Mutations in an antibody Fv designed against a HIT domain-containing protein

The target was a HIT domain-containing protein from Alteromonadaceae: MFSLHPQLAKDSTFVCDLELCQLRLINDASYPWCILVPKKEGTVEVTDLTAKEYHQLQLESLQLTRVMQTLFTPKKMNIASLGNMVPQLHVHHIARYESDPAWPRPVWGQASMTVYEEHALKECVSALKSACYSRSFNTSFTRW

The starting Fv, numbered sequentially along each chain, was: VH: EVQLVESGGGLVQPGGSLRLSCAASGFTFGIFSLHWVRQAPGKGLEWVGLINNKFPRIIYDPKFQDRATISADNSKNTAYLQMNSLRAEDTAVYYCARLTFVDAAYWGQGTLVTVSS VL: DIQMTQSPSSLSASVGDRVTITCRASRDLFNYLNWYQQKPGKAPKVLIYYANNLAEGVPSRFSGSGSGTDYTLTISSLQPEDFATYYCLQYYSSLYTFGQGTKVEIK

In silico complex, binder last:
Amino acid sequence: MFSLHPQLAKDSTFVCDLELCQLRLINDASYPWCILVPKKEGTVEVTDLTAKEYHQLQLESLQLTRVMQTLFTPKKMNIASLGNMVPQLHVHHIARYESDPAWPRPVWGQASMTVYEEHALKECVSALKSACYSRSFNTSFTRW
Amino acid sequence: EVQLVESGGGLVQPGGSLRLSCAASGFTFGIFSLHWVRQAPGKGLEWVGLINNKFPRIIYDPKFQDRATISADNSKNTAYLQMNSLRAEDTAVYYCARLTFVDAAYWGQGTLVTVSS
Amino acid sequence: DIQMTQSPSSLSASVGDRVTITCRASRDLFNYLNWYQQKPGKAPKVLIYYANNLAEGVPSRFSGSGSGTDYTLTISSLQPEDFATYYCLQYYSSLYTFGQGTKVEIK
């Protein structure tokens, strides 16, 4: 039933499925850059989610942010949704460094991108998948 | 197979300096943080610092900030720990490690540093 | 700085005993805590990651539990090869901290 937008499929690599979202790694090695895509057909804006689904999205975003901080040790995390080109709802999570190509600006509009080496891509996907699957929400955590 | 191999330990006099090496193989060097941990004889593990060399970021325990330098050479897949102004209490086995990965926590065998006159 | 208090510092137990080791943190770690085993003359190895996940190849008699500031490593039935020193590590902060260690001796 759920169908990933072709452009997101082209620009990213599958990592894992969470409760609500599909986690994907953007194919630009210049930044550790993930997206969360809610696995709900027809979702283009956050207002297409129920309140419970929106809460779940925020919990998964919080978990991903903490995983990325641990794995990649960024100076700052950037979290954003931009749907002008790809309308399917997706939430970017980008590890940022003072030395990265776009600092201090948003990464959008940066001309160059870096292709992952095959081994580096596989290791990032494996680490993200393993870290996210190892996390569990207890009842108290999920009520937040 | 992932391997981390420390070297450069030995006997050094108080006030001296030493550079330890951690040679990495079997994984992509620089994307993930590499840590230095030490253990004095009969004592517990003590974290020294980390390096993520691809996005360069280096973090030290404040106890070592003034006299330790962590660096790396990506062309050699090698991280370094430079210690200066060594004291007797710096006598320890020094390990390099990947600490936080769920399926990739790896430790080297350690290299012994002895600070003694 | 996150303070880590590990207890007990040592214990003696018989084969088959249930052993528990605790770590208490000065603040919520959000499960960013690992458990390591170190045998004499060897480098540490990971047993438990993210508070309660068993590392690959680790016997199921080892388990981790707890949340917030209080975490526990349990060995459900102590075996002779479990003679070792055990450490917790917090990595919630970018300034990582080990517990002081717990030496487990077999009677």
């Amino acid at each position: 039933m759920f169908s990933l937008h072709p452009q997101l499929a082209k620009d990213s690599t599958f990592v894992c499925d969470l409760e609500l979202c599909q986690l994907r790694l953007i194919n630009d090695a210049s930044y550790p850059w993930c997206i969360l895509v809610p696995k709900k057909e027809g979702t283009v804006e956050v207002t297409d989610l129920t309140a419970k689904e929106y809460h779940q999205l925020q919990l998964e975003s919080l978990q991903l942010t903490r995983v990325m901080q641990t794995l990649f040790t960024p100076k700052k995390m950037n979290i954003a949704s931009l749907g002008n080109m790809v309308p399917q709802l997706h939430v970017h999570h980008i590890a940022r460094y003072e030395s990265d190509p776009a600092w201090p600006r948003p990464v959008w509009g940066q001309a160059s991108m870096t292709v992952y080496e095959e081994h580096a891509l596989k290791e990032c996907v494996s680490a993200l998948k393993s870290a996210c699957y190892s996390r569990s929400f207890n009842t108290s955590f999920t009520r937040w | 197979e992932v391997q981390l191999v420390e070297s450069g330990g030995g006997l050094v006099q108080p006030g001296g300096s030493l550079r330890l090496s951690c040679a990495a193989s079997g994984f992509t060097f620089g994307i993930f943080s590499l840590h230095w941990v030490r253990q004095a004889p009969g004592k517990g593990l003590e974290w020294v610092g980390l390096i993520n060399n691809k996005f360069p970021r280096i973090i030290y325990d404040p106890k070592f900030q003034d006299r330790a330098t962590i660096s790396a050479d990506n062309s050699k897949n090698t991280a370094y720990l430079q210690m200066n102004s060594l004291r007797a209490e710096d006598t320890a086995v020094y390990y390099c490690a990947r600490l936080t990965f769920v399926d990739a926590a790896y430790w080297g065998q350690g290299t012994l540093v002895t600070v003694s006159s | 700085d996150i303070q880590m208090t590990q207890s007990p510092s040592s214990l003696s137990a018989s084969v088959g005993d249930r052993v528990t080791i605790t770590c208490r943190a000065s603040r919520d770690l959000f499960n960013y805590l690992n458990w390591y085993q170190q045998k004499p003359g060897k480098a540490p190895k990971v047993l438990i990651y993210y508070a309660n996940n068993l590392a690959e190849g680790v016997p199921s008699r080892f388990s981790g539990s707890g949340s917030g500031t209080d975490y526990t490593l349990t060995i459900s039935s102590l075996q002779p090869e479990d003679f070792a020193t055990y450490y917790c590590l917090q990595y919630y902060s970018s300034l990582y901290t080990f517990g002081q260690g717990t030496k487990v001796e077999i009677k």

Every structure and every effect on binding described here was a computational prediction, not a measurement.

Step 1. In terms of predicted binding, combining tyrosine in place of heavy Phe32, isoleucine in place of heavy Phe55, threonine in place of light Tyr50 and glutamine in place of light Asn53 was a large setback from the starting design. Heavy Tyr32 gained hydrogen bonds to the target backbone but left target Phe72. Heavy Ile55 lost target Pro32, and light Thr50 lost target Ala131 and Arg135. Reduced aromatic packing may have been the cost, though no mutation could be singled out.

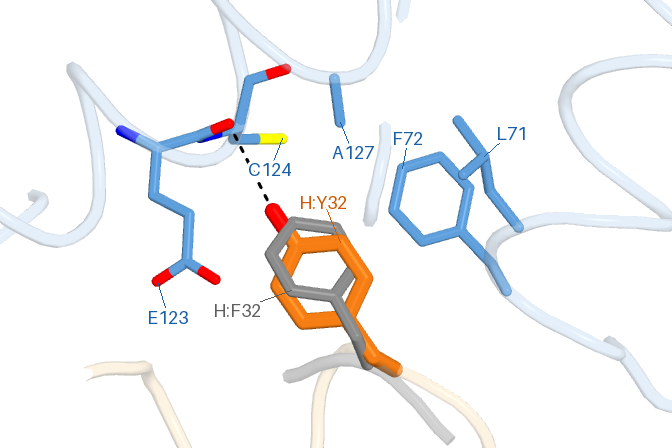
Tyrosine in place of heavy Phe32 near target Phe72, Glu123 and Ala127, with the old side chain gray, the new one orange and target residues blue. These views use one predicted model apiece and draw its polar contacts as dashes; the text goes by what most predictions agree on, which may be fewer bonds.

Step 2. Isoleucine in place of heavy Phe101 appeared inconsequential for predicted binding. The CDR-H3 ring had rested on target Leu71, which isoleucine only grazed, suggesting that this contact contributed little. The starting design remained the running best.

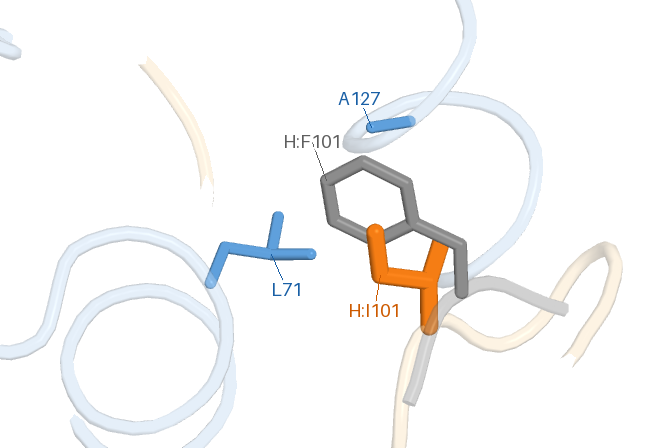
Isoleucine in place of heavy Phe101, with target Leu71 and Ala127.

Step 3. For methionine in place of heavy Asn52, the computed call was better. In CDR-H2, asparagine had hardly reached target Leu71 and Phe72, whereas methionine settled against the latter. A nonpolar side chain probably suited this hydrophobic patch, even though heavy Ser33 lost its hydrogen bond to target Thr73. The mutation was kept.

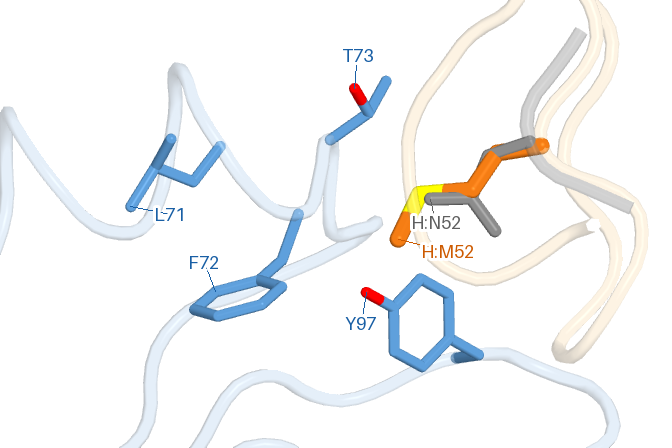
Methionine in place of heavy Asn52, with target Leu71, Phe72 and Thr73.

Step 4. When it came to proline in place of heavy Ser33 and valine in place of light Tyr92, predicted binding got better. In CDR-H1, proline exchanged a marginal contact with target Thr73 for packing against target Leu71, while heavy Phe32 gained contact with target Phe72. Light Val92 gave up only a faint touch on target Arg66. Fuller coverage of the hydrophobic patch was a plausible cause, but the mutations were not tested separately. Both were carried forward.

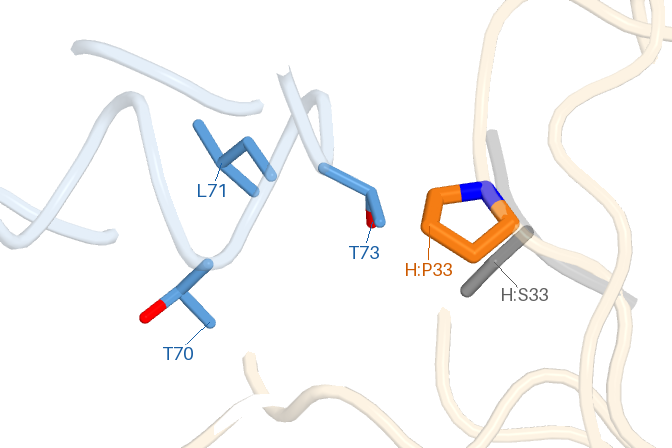
Proline in place of heavy Ser33, with target Thr70, Leu71 and Thr73.

Step 5. In terms of modelled binding, tyrosine in place of heavy Pro33 with phenylalanine in place of light Tyr50 fell far behind the running best. Proline had lain against target Leu71, and the light-chain tyrosine against target Ser134 and Arg135. The new complex could not be modelled reliably, so its contacts offered no explanation. Neither mutation was kept.

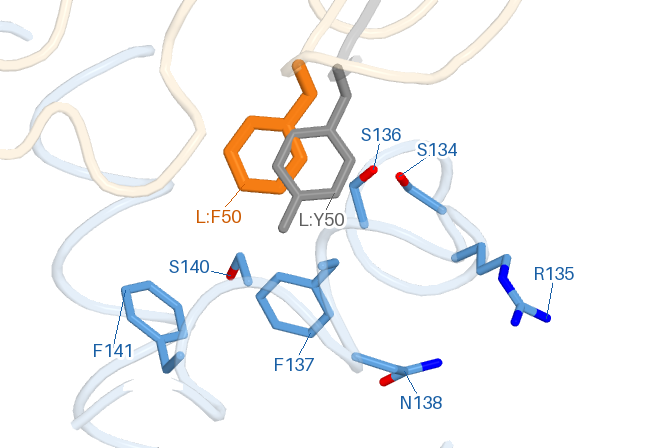
Phenylalanine in place of light Tyr50, with target Ser134, Arg135 and Ser136.

Step 6. Tyrosine in place of heavy Lys54, serine in place of heavy Arg57, valine in place of heavy Thr100 and threonine in place of heavy Val102 together appeared highly detrimental to predicted binding. The lysine's hydrogen bond to the backbone of target Ala29 disappeared. Arginine had stretched along target Thr73, Pro74 and Lys75, but along that stretch the short serine held only the Thr73 backbone. Lost reach may have mattered, and the set was dropped.

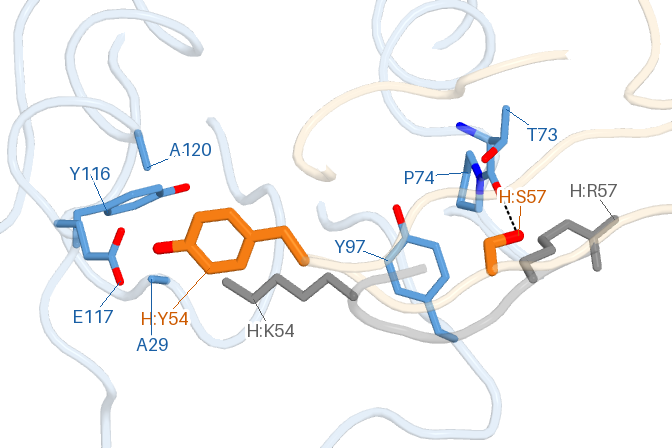
Serine in place of heavy Arg57 and tyrosine in place of heavy Lys54, with target Ala29, Thr73, Pro74 and Ala120.

Step 7. For leucine in place of heavy Gly26 and alanine in place of heavy Thr28, the computed call was far worse. Threonine had hydrogen-bonded to target Glu123 through both side chain and backbone. Alanine still touched target Ala120 but made neither bond, and leucine merely brushed the glutamate. The missing hydroxyl was a likely cause, although replacing a flexible glycine could also have strained CDR-H1. Both were discarded.

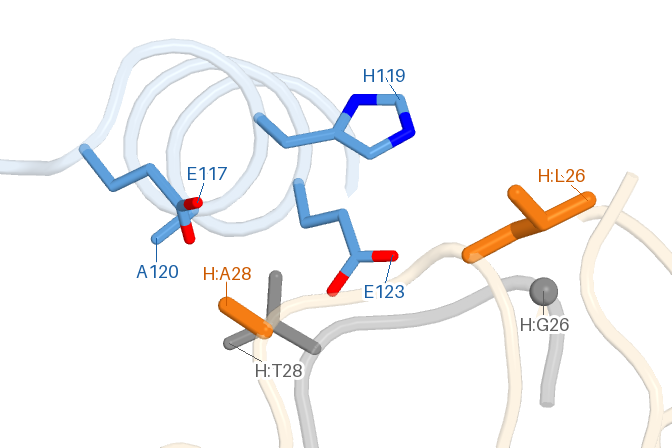
Alanine in place of heavy Thr28 and leucine in place of heavy Gly26, with target Ala120 and Glu123.

Step 8. When it came to leucine in place of heavy Phe55, phenylalanine in place of light Tyr32 and arginine in place of both light Tyr91 and light Tyr96, predicted binding got much worse. Leucine retained target Tyr97 but lost target Ser30 and Pro32. Both arginines formed hydrogen bonds with target Thr70, yet their positive charge may have been unwelcome near target Arg66. The running best stood.

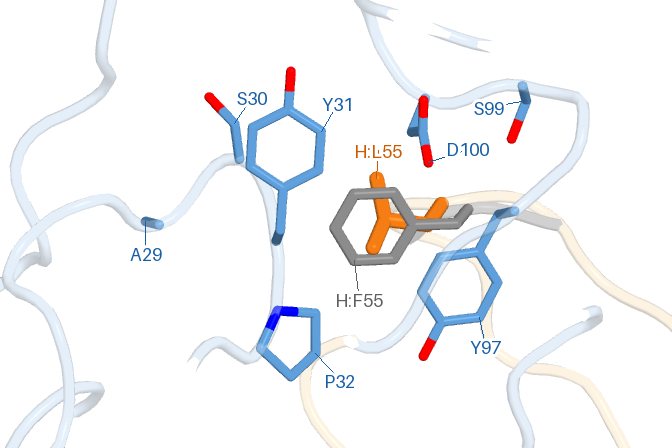
Leucine in place of heavy Phe55, with target Ser30, Pro32 and Tyr97.

Step 9. In terms of predicted binding, the set of threonine in place of heavy Phe55, glutamate in place of heavy Asp103, alanine in place of light Tyr32 and phenylalanine in place of light Tyr50 was a move backward from the running best. Heavy Thr55 bonded to target Ser99 through its own backbone but lost target Ser30 and Pro32, and light Ala32 no longer reached target Arg66. Smaller side chains perhaps left too much surface uncovered. None was retained.

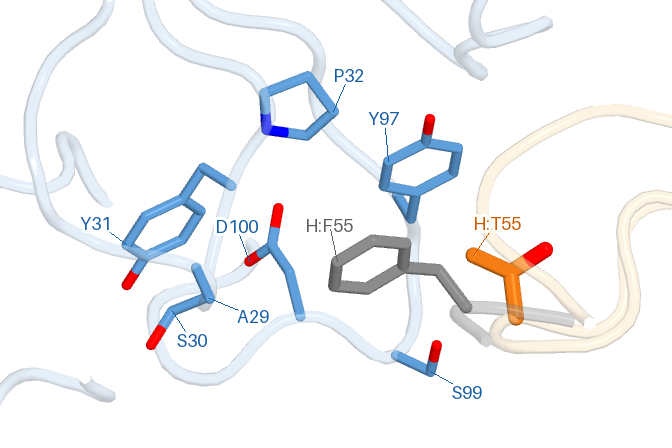
Threonine in place of heavy Phe55, with target Pro32, Tyr97 and Ser99.

Step 10. Tyrosine in place of heavy Phe27 with aspartate in place of heavy Arg57 appeared strongly detrimental to modelled binding. Either ring at heavy position 27 only skimmed target Glu123. Aspartate, however, lost the arginine's packing and its hydrogen bonds to the backbone of target Thr73 and Pro74. Although target Lys75 had been close to the arginine, length and hydrogen-bond donation seemed to matter more than relieving charge repulsion. The pair was rejected.

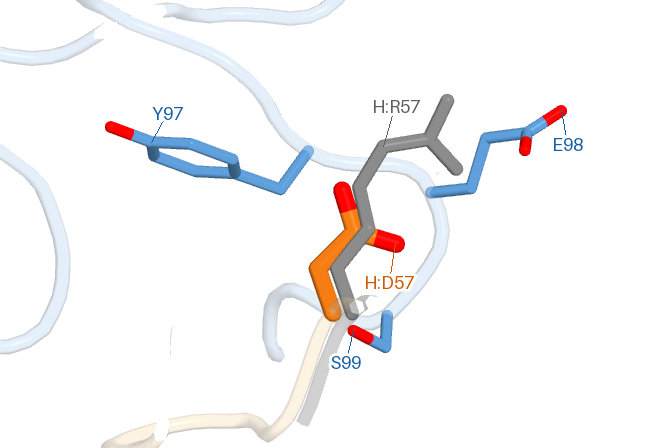
Aspartate in place of heavy Arg57, with the old binder laid onto the new pose beside target Tyr97, Glu98 and Ser99.

Step 11. For serine in place of heavy Thr28, leucine in place of heavy Met52, tyrosine in place of heavy Phe55 and arginine in place of heavy Pro56, the computed call was better. Serine preserved the bonds to target Glu123, and leucine reached target Tyr97 as well as Phe72. Tyrosine stayed against target Pro32 and Tyr97 while adding hydrogen bonds to the target's Ala29 backbone and Ser99. Arginine also leaned on target Ser99. Adding polar contacts while retaining hydrophobic ones probably helped, and all four mutations entered the running best.

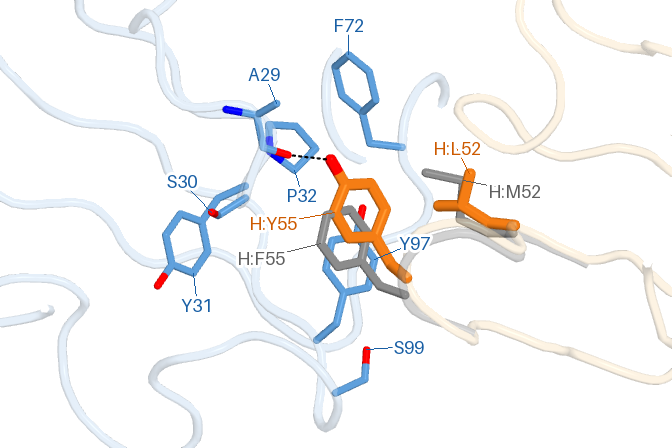
Tyrosine in place of heavy Phe55 and leucine in place of heavy Met52, with target Ala29, Pro32, Phe72 and Tyr97.

Step 12. When it came to isoleucine in place of heavy Phe101 and tyrosine in place of light Phe30, predicted binding stayed about where it was. Isoleucine loosened a contact with target Ala127, again suggesting a dispensable ring. In CDR-L1, tyrosine lay against target Arg66 as phenylalanine had. Neither was adopted.

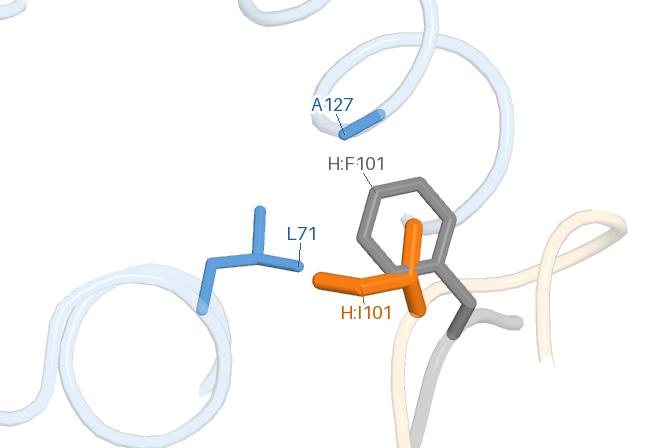
Isoleucine in place of heavy Phe101, beside target Leu71 and Ala127.

Step 13. In terms of expected binding, combining leucine in place of heavy Phe32, valine in place of heavy Leu52, leucine in place of heavy Arg57 and phenylalanine in place of light Tyr32 was a large loss relative to the running best. Heavy Leu32 lost target Cys124 and Ala127, and valine scarcely reached target Phe72 and Tyr97. The hydrogen bonds from heavy position 57 vanished, as did those between heavy Ser28 and target Glu123. Any of these losses could have contributed, and the set was abandoned.

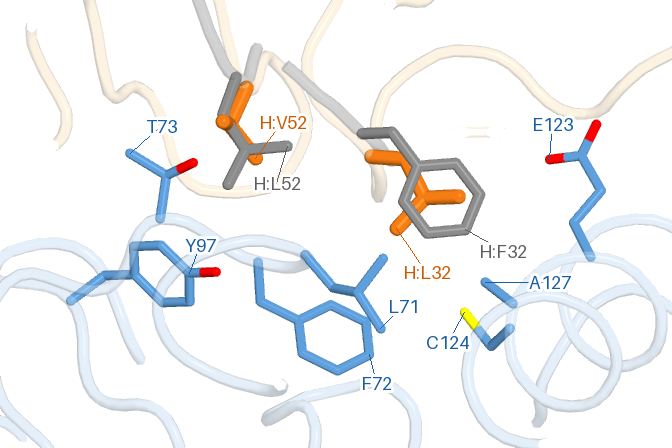
Leucine in place of heavy Phe32 and valine in place of heavy Leu52, with target Phe72, Tyr97, Cys124 and Ala127.

Step 14. Arginine in place of heavy Tyr55, methionine in place of light Phe30 and histidine in place of both light Tyr32 and light Tyr49 together appeared inconsequential for predicted binding. Arginine preserved the tyrosine's contacts, including target Pro32, and added a bond to the backbone of target Ser30, so a long side chain could apparently stand in for a ring. Light Met30 kept target Arg66, light His32 bonded to target Arg135, and light His49 in the framework eased away from target Ser134. The running best was unchanged.

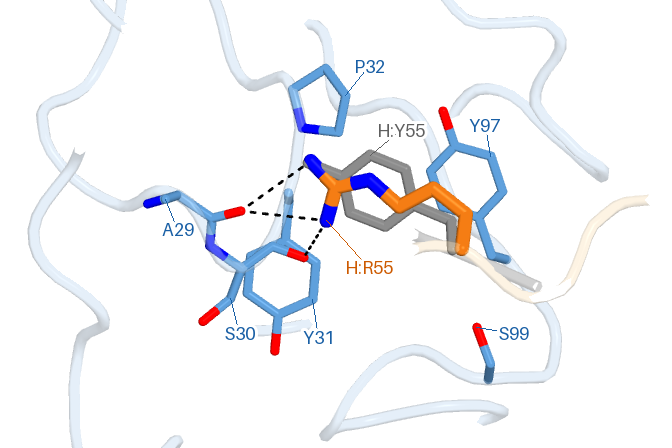
Arginine in place of heavy Tyr55, with target Ala29, Ser30, Pro32 and Tyr97.

Step 15. For leucine in place of light Tyr32, the computed call was no real difference. Leucine lost target Arg66 and only grazed target Thr70, while light Tyr50 and Asn52 gained hydrogen bonds to target Ser136. Either the ring mattered little or the new bonds compensated. The mutation was not kept.

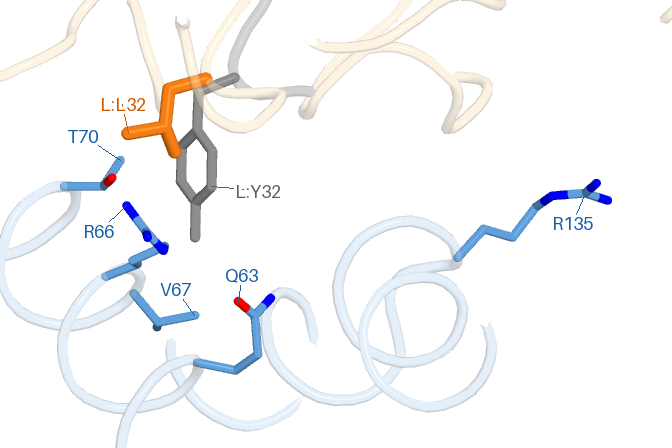
Leucine in place of light Tyr32, with target Arg66, Thr70 and Arg135.

The best design overall came from step 11: VH: EVQLVESGGGLVQPGGSLRLSCAASGFSFGIFPLHWVRQAPGKGLEWVGLILNKYRRIIYDPKFQDRATISADNSKNTAYLQMNSLRAEDTAVYYCARLTFVDAAYWGQGTLVTVSS VL: DIQMTQSPSSLSASVGDRVTITCRASRDLFNYLNWYQQKPGKAPKVLIYYANNLAEGVPSRFSGSGSGTDYTLTISSLQPEDFATYYCLQYVSSLYTFGQGTKVEIK

It carried heavy Ser28, Pro33, Leu52, Tyr55 and Arg56, plus light Val92. Its interface was modelled confidently, and its predicted binding was far better than that of the start.

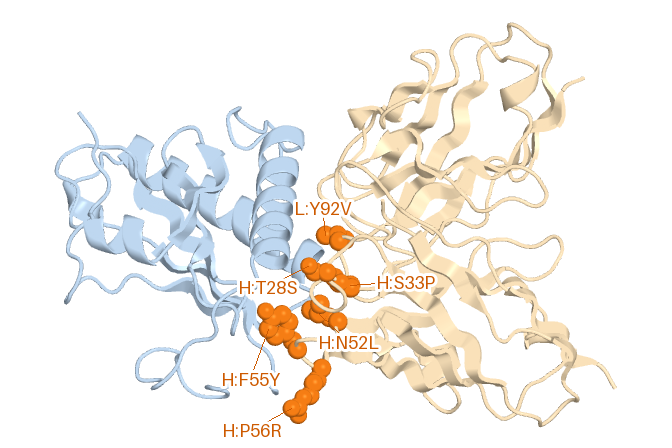
The whole final complex, with the target pale blue, the binder pale orange and side chains that differ from the start as orange spheres.

The predictions favored an interface carried by CDR-H1 and CDR-H2, although most positions were judged only in combination. On the heavy chain, they favored a small hydroxyl side chain at 28 for target Glu123, and nonpolar Phe32, Pro33 and leucine or methionine at 52 around target Leu71 and Phe72. Heavy position 55 did best with tyrosine or arginine, which spanned target Pro32 and Tyr97 while donating hydrogen bonds, and heavy position 57 with arginine bonded to the target backbone. Heavy Phe101 and light Phe30 and Tyr32 tolerated some substitution. The changes to avoid, by these predictions, were removing the hydroxyl at heavy 28, shortening heavy 55, and replacing heavy Phe32, heavy Arg57 or light Tyr50.